The starting design is a 118-residue nanobody, modelled against a tetracyclin repressor-like C-terminal domain-containing protein from Aeromicrobium. Every structure and outcome here is a computed prediction, with no experimental check.

Target sequence: MIDTAWDRLLDMIDHYADNPDRPVTVELEHTLAGLCVEAAREGSIDRELHMLATARWLSGLVAAHRVIRAMHPEVSPDDDLAVLRVIVTRWLHPARPGR

Starting nanobody: QVQLVESGGGLVQPGGSLRLSCAASGFNFERASMNWYRQVPGQGLEWVTSIFYHGFTLYADSVKGRFTVSRDNPKSTVSLQMNSLKPEDTGVYYCMARDRANGGRRHWGQGTQVTVSS

Modelled complex:
Amino acid sequence: MIDTAWDRLLDMIDHYADNPDRPVTVELEHTLAGLCVEAAREGSIDRELHMLATARWLSGLVAAHRVIRAMHPEVSPDDDLAVLRVIVTRWLHPARPGR
Amino acid sequence: QVQLVESGGGLVQPGGSLRLSCAASGFNFERASMNWYRQVPGQGLEWVTSIFYHGFTLYADSVKGRFTVSRDNPKSTVSLQMNSLKPEDTGVYYCMARDRANGGRRHWGQGTQVTVSS
Repeated sequence: MIDTAWDRLLDMIDHYADNPDRPVTVELEHTLAGLCVEAAREGSIDRELHMLATARWLSGLVAAHRVIRAMHPEVSPDDDLAVLRVIVTRWLHPARPGR
Repeated sequence: QVQLVESGGGLVQPGGSLRLSCAASGFNFERASMNWYRQVPGQGLEWVTSIFYHGFTLYADSVKGRFTVSRDNPKSTVSLQMNSLKPEDTGVYYCMARDRANGGRRHWGQGTQVTVSS
């Protein structure tokens, strides 16, 4: 089993989605920024991204997911979280040449 | 078939200790985050603690320093050591697994009762 910064970043997203009463604060942004830097070093995140801005928008996406959950409680929480994870993955992964 | 079975609940005096266990089957436990929640009488479901597959732990402020979560991957169990118990810890404790190998779905146990009373 590999313990990566990317996996830790996804775990934090999952946690805040599961626990909407935990506030989305600048402390979360700083934690996410550190994870983004480490994930970029590991090759999981596009190194051309601005890591502080990326963390700010990640925190914003967590908050937006909560708004969506409130508007659409009939949709499965797990299905909506899966969509959030796809958005984050496609945004942050490095481009792949030659495809 | 996924199963989560909690055990170890009971009646204890204030200041006492209990150790809860959650036995998991039917999914890849080693890839799952494991979580404890509690249903306190007259309140909604409250997150208590999480332990991720890589061993990182998080605790609600109300239990920090008193509760310790641990996991035993070979035995597919997660445990919650609860010390210095208070009446406000009374409730039904649920184990929840987020199964990253199976679409990130959440699996819930049926709960075990913890009662802290004189």

Positions run sequentially along each chain, without an antibody numbering scheme. The nanobody lies across a helical face of the target that displays the acidic residues D7, D11, D14 and D18. From its third binding loop, CDR3, R98 forms salt bridges with target D18 and D78, R100 with target D7 and D11, and R106 with target D18.

In CDR2, F52 rests against target D11 and L58 against target H15, while Y53 and H54 hydrogen-bond to target D7 and D11 respectively. R31 of CDR1 meets target M1. From the framework, W47 covers target H15, N19 and R22, and Y37 hydrogen-bonds to target N19. Each mutant is made from and compared with the working design, the best one so far.

## Mutant 1: position 58

With L to R at position 58, in CDR2, computed binding goes down sharply. The leucine lies against target H15, and with arginine the model cannot place the nanobody reliably. A long, charged side chain probably substitutes poorly for this nonpolar contact.

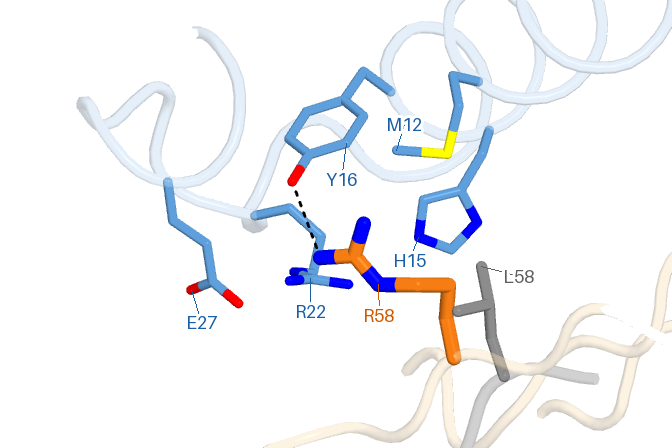
L to R at position 58 near target H15 and R22, with the old side chain gray, the new one orange and target residues blue. Only one of the repeated predictions is pictured each time, with dashes for its possible hydrogen bonds; the text goes by what most predictions agree on, which may be fewer bonds.

## Mutant 2: position 58

The substitution L to V at position 58 scores far below the working design. Valine is still hydrophobic, yet no dependable complex emerges. It is shorter and branches nearer the backbone, so the contact with target H15 seems to need leucine's reach and shape as well.

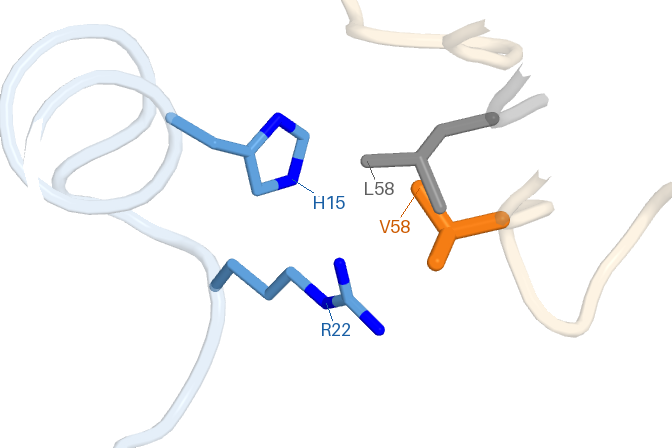
L to V at position 58, with target H15 and R22.

## Mutant 3: positions 50 and 52

Together, S to E at position 50 and F to Y at position 52 are expected to hurt binding badly. In CDR2, S50 grazes target H15 and F52 rests on target D11, but the mutant's placement is uncertain. An added carboxylate near an acidic helix or an added hydroxyl on the ring could be responsible.

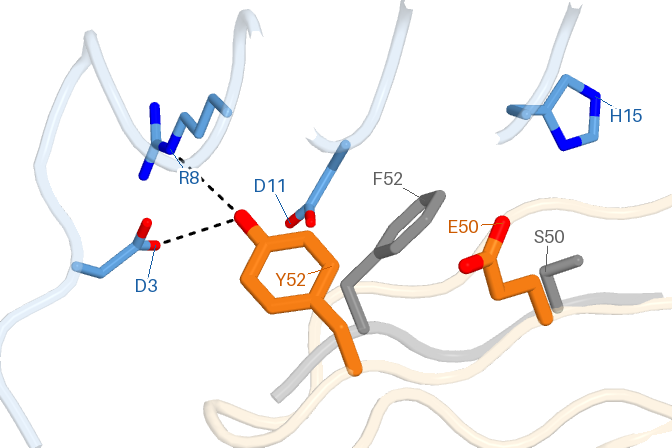
S to E at position 50 and F to Y at position 52, with target D11 and H15.

## Mutant 4: position 52

Computed binding goes down with F to A at position 52. Alanine removes the ring that lies against target D11, and the model loses confidence in the complex. As the only change, it suggests that the ring provides useful packing surface.

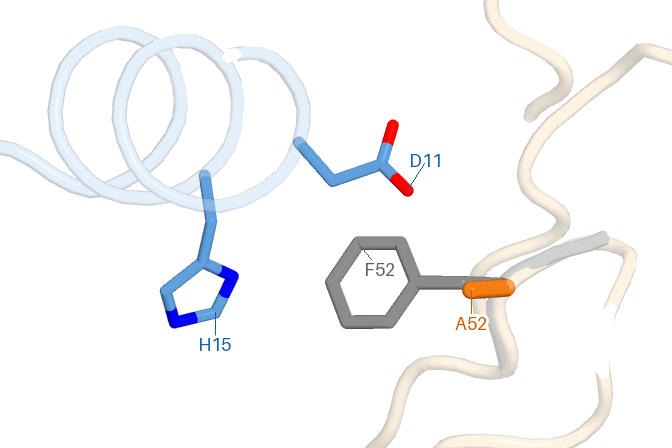
F to A at position 52, laid onto the earlier design's pose, with target D11 and H15.

## Mutant 5: position 30

E to K at position 30, in CDR1, leaves computed binding about level. Neither side chain keeps a consistent contact with the target, which probably explains why reversing the charge matters so little. The working design keeps E30.

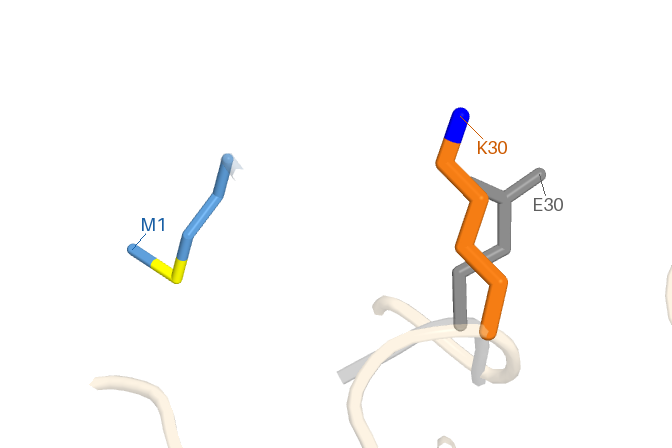
E to K at position 30, with target M1.

## Mutant 6: positions 31, 58 and 104

Combining R to L at position 31, L to V at position 58 and G to S at position 104 scores far below the working design. Beforehand, R31 meets target M1, L58 meets target H15 and G104 in CDR3 brushes target D78; afterwards, no arrangement is reliable. V58 was already damaging alone, so we learn little about the other two substitutions.

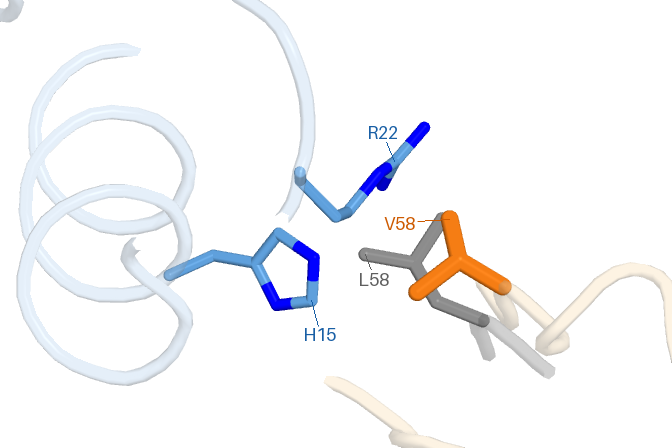
L to V at position 58 in the triple mutant, with target H15 and R22.

## Mutant 7: position 53

With Y to S at position 53, in CDR2, computed binding goes up. Tyrosine lies against target M1 and D7 and hydrogen-bonds to D7, whereas serine has no lasting contact. Lost contacts do not explain a gain, though removing the bulky ring may let the loop settle more comfortably. S53 enters the working design.

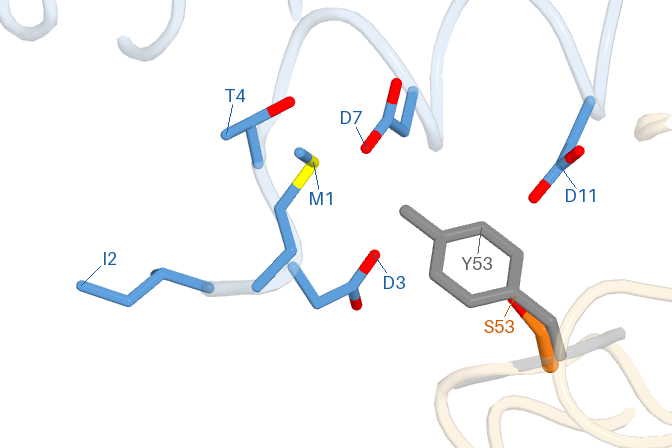
Y to S at position 53, with target M1, D3 and D7.

## Mutant 8: positions 50, 52 and 105

A mutant carrying S to L at position 50, F to Y at position 52 and R to K at position 105 is expected to hurt binding severely. S50 and R105 only skim target H15 and D78 respectively, while F52 sits against target D11. The mutant has no trustworthy placement. Y52 recurs from mutant 3, but both also enlarge position 50, so either could be the cause.

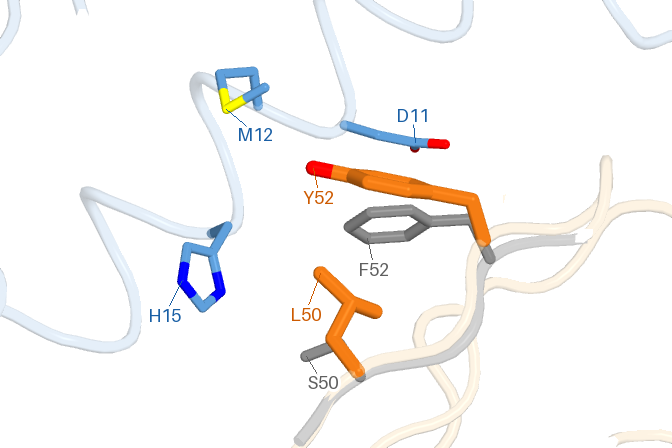
S to L at position 50 and F to Y at position 52, with target D11, M12 and H15.

## Mutant 9: position 100

R to M at position 100, in CDR3, scores above the working design. The arginine at this stage touches target L10 and forms salt bridges with target D11 and D14, but also approaches the positive target R85. Methionine instead lies along target D7, L10 and D11.

Elsewhere, R31 gains a salt bridge to target D7, S33 a hydrogen bond to target D11, and F52 a contact with target M12. Relief from repulsion and these new contacts plausibly outweigh the lost salt bridges. M100 is carried forward.

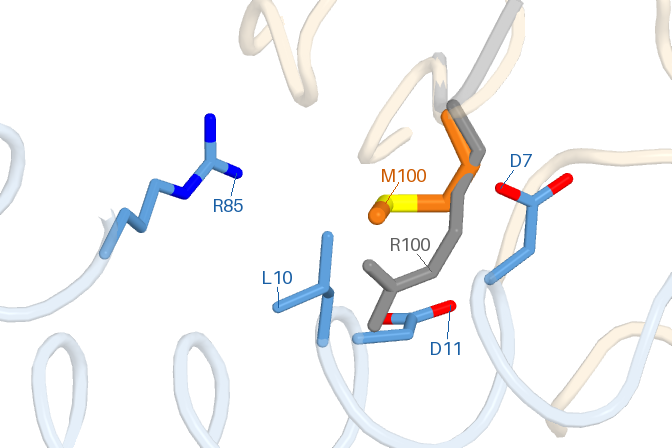
R to M at position 100, with the old binder laid onto the new pose beside target D7, L10, D11 and R85.

## Mutant 10: positions 35, 52 and 98

Computed binding drops steeply with N to D at position 35, F to Q at position 52 and R to M at position 98. N35, in CDR1, has no regular target contact. F52 covers target D11, M12 and H15, and R98 pairs with target D11 and D18. Losing a ring and a positive charge while adding an acid leaves the complex unresolved, with no single cause identifiable.

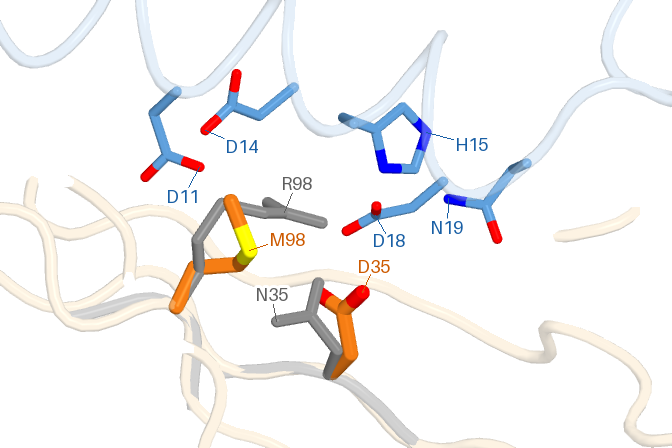
N to D at position 35 and R to M at position 98, laid onto the earlier design's pose, with target D11, H15 and D18.

## Mutant 11: position 35

On its own, N to D at position 35 scores far below the working design. The model no longer settles on a complex, and contacts do not explain why, since N35 has no consistent ones with the target. A negative charge may be unwelcome near the acidic helix, or may disturb the nanobody itself. This substitution could account for mutant 10.

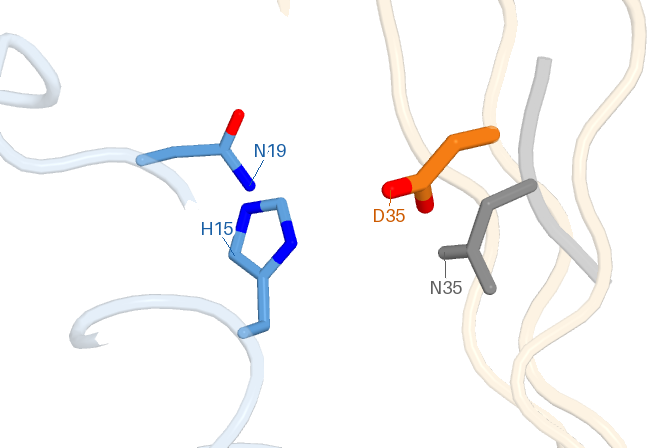
N to D at position 35, with target H15 and N19.

## Mutant 12: positions 98 and 103

Pairing R to I at position 98 with G to D at position 103, both in CDR3, is expected to hurt binding greatly. R98 forms salt bridges with target D11 and D18, and the G103 backbone hydrogen-bonds to target R85. The mutant cannot be docked with confidence. Isoleucine cannot pair with acids, and aspartate may restrict a backbone that glycine leaves flexible; either could matter.

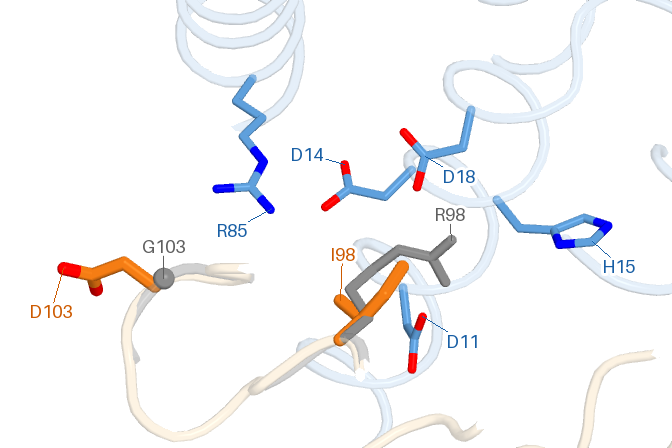
R to I at position 98 and G to D at position 103, laid onto the earlier design's pose, with target D11, D18 and R85.

## Mutant 13: positions 50, 52 and 106

With S to T at position 50, F to T at position 52 and R to W at position 106, computed binding goes far down. The model offers no secure placement. The mutant alters the light touch of S50 on target H15, removes the F52 ring, and replaces the arginine that pairs with target D14 and D18. Losing the ring or the charge is plausibly costly, but their shares are unknown.

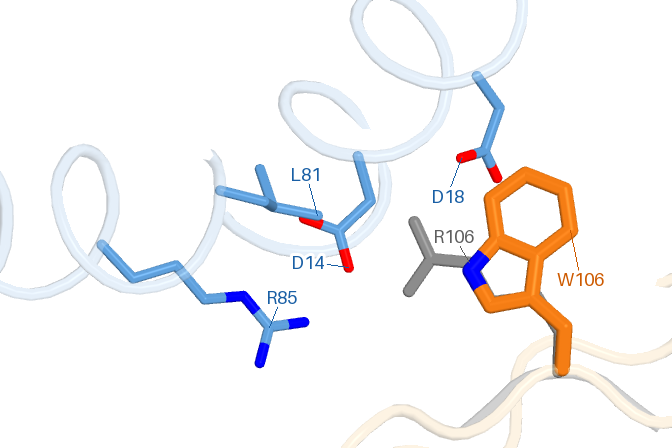
R to W at position 106, laid onto the earlier design's pose, with target D14, D18 and R85.

## Mutant 14: positions 33, 54 and 98

The combination of S to T at position 33, H to N at position 54 and R to S at position 98 scores far below the working design. S33 hydrogen-bonds to target D11, H54 leans on target R8, and R98 pairs with target D11 and D18. The mutant's position on the target is uncertain. Again a loss of R98 accompanies a large drop, although it is never tested alone.

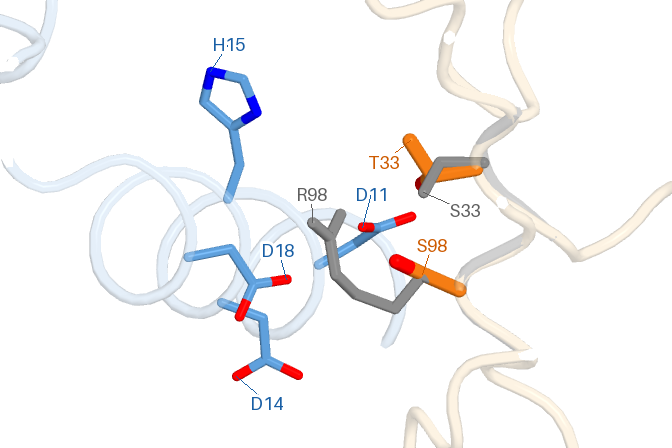
S to T at position 33 and R to S at position 98, laid onto the earlier design's pose, with target D11 and D18.

## Mutant 15: positions 54, 100 and 104

Computed binding goes up with H to R at position 54, M to I at position 100 and G to R at position 104. Where glycine only brushed target D14 and R85, R104 forms salt bridges with target D7, D11 and D14, hydrogen-bonds to the D7 backbone and lies against target L10 and R85. R54 adds a salt bridge to target D3, while I100 touches the helix more lightly than methionine did. S33 and R98 lose their bonds to target D11, but R98 gains target D14 and R106 gains target D78.

R104 looks like the main contributor, its acidic partners perhaps offsetting the like charge of target R85, but it is not isolated. All three substitutions join the working design.

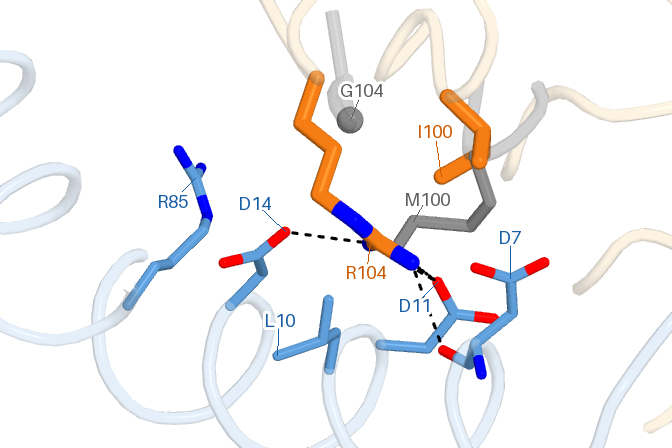
M to I at position 100 and G to R at position 104, with target D7, L10, D11, D14 and R85.

## Mutant 16: positions 58 and 104

L to E at position 58 together with R to E at position 104 is expected to hurt binding heavily. No convincing complex remains. Glutamate would put a negative charge among the target aspartates that R104 engages, a likely source of repulsion. However, the leucine against target H15 also goes, and replacing it has been costly before.

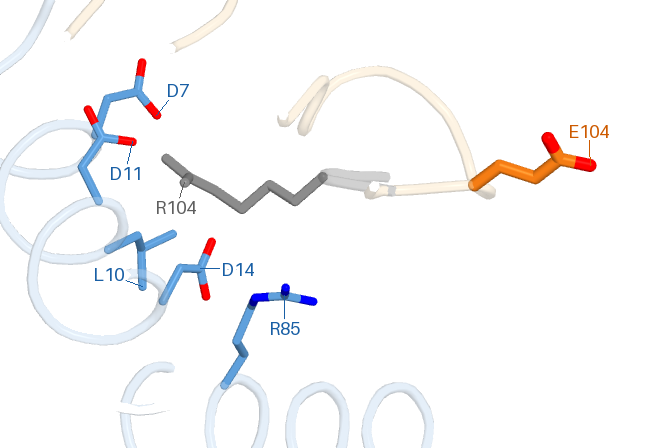
R to E at position 104, laid onto the earlier design's pose, with target D7, D11 and D14.

## Mutant 17: positions 30 and 55

E to D at position 30 plus G to D at position 55 scores above the working design. D30 just reaches target M1, and position 55 stays clear of the target, so direct contacts explain little. Nearby, S33 regains its hydrogen bond to target D11 and F56 settles against target R8 and M12. R54 eases away from the like-charged target R8, and R98 loses its salt bridge to target D14. A small shift in the loops may underlie the gain, and both substitutions are kept.

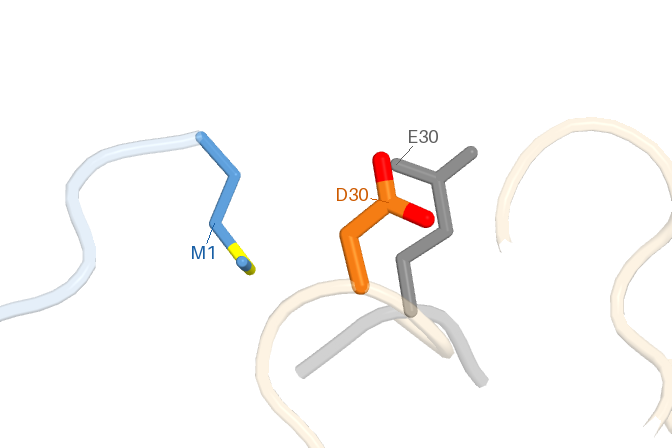
E to D at position 30, with target M1.

## Mutant 18: positions 53, 104 and 106

Computed binding goes down substantially with S to V at position 53, R to F at position 104 and R to K at position 106. V53 presses more closely on target D3. F104 lies against target L10, D11 and R85 but cannot make arginine's salt bridges or hydrogen bond. K106 keeps the salt bridge to target D18 and loses the one to D78. The missing charge pairs are a likely cause, though the three substitutions are not separated.

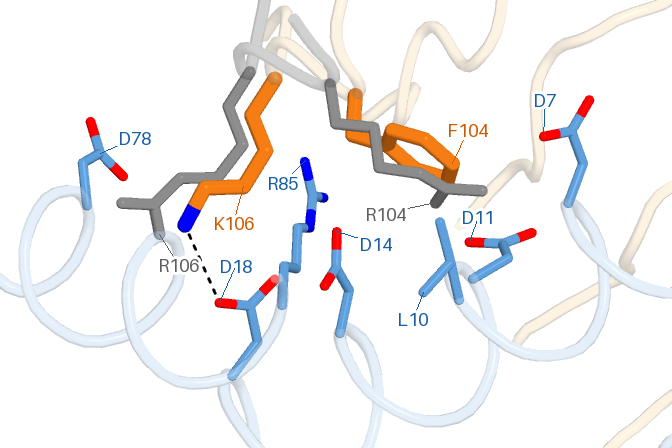
R to F at position 104 and R to K at position 106, with target D7, D11, D14, D18 and D78.

## What the target asks of a binder

The best design is mutant 17, which scores far above the start and has a confidently predicted interface. It differs from the start by D30, S53, R54, D55, I100 and R104.

Final nanobody: QVQLVESGGGLVQPGGSLRLSCAASGFNFDRASMNWYRQVPGQGLEWVTSIFSRDFTLYADSVKGRFTVSRDNPKSTVSLQMNSLKPEDTGVYYCMARDIANGRRRHWGQGTQVTVSS

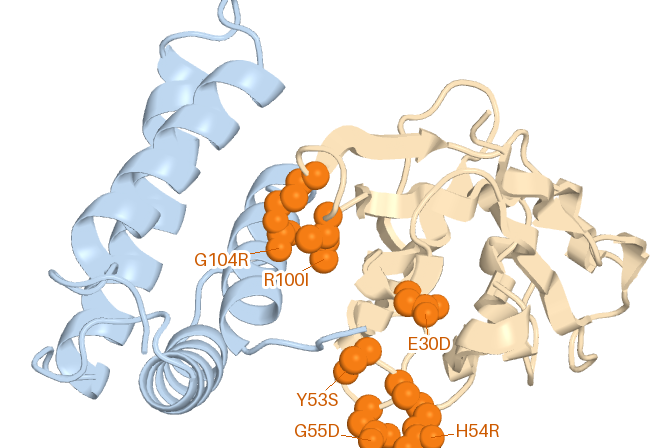
The whole final complex, with the target pale blue, the binder pale orange and side chains that differ from the start as orange spheres.

The predictions favor arginines placed to meet the target's acids: R104 against D7, D11 and D14, R98 against D18, and R106 against D18 and D78. Evidence for these comes from combined substitutions. Placement matters too, since binder position 100 does better with a nonpolar side chain than with arginine.

Beside this charged patch, the predictions favor phenylalanine at binder position 52 and leucine at 58, covering target D11, M12 and H15, with a small serine at 53. Binder R31, S33, Y37, W47 and F56 complete the modelled interface.

They argue against shortening or charging L58, stripping the ring from F52, or putting aspartate at binder position 35. More tentatively, they discourage enlarging S50 or replacing the arginines at 98, 104 and 106. Added acid appears tolerable where it stays off the target, as at binder position 55.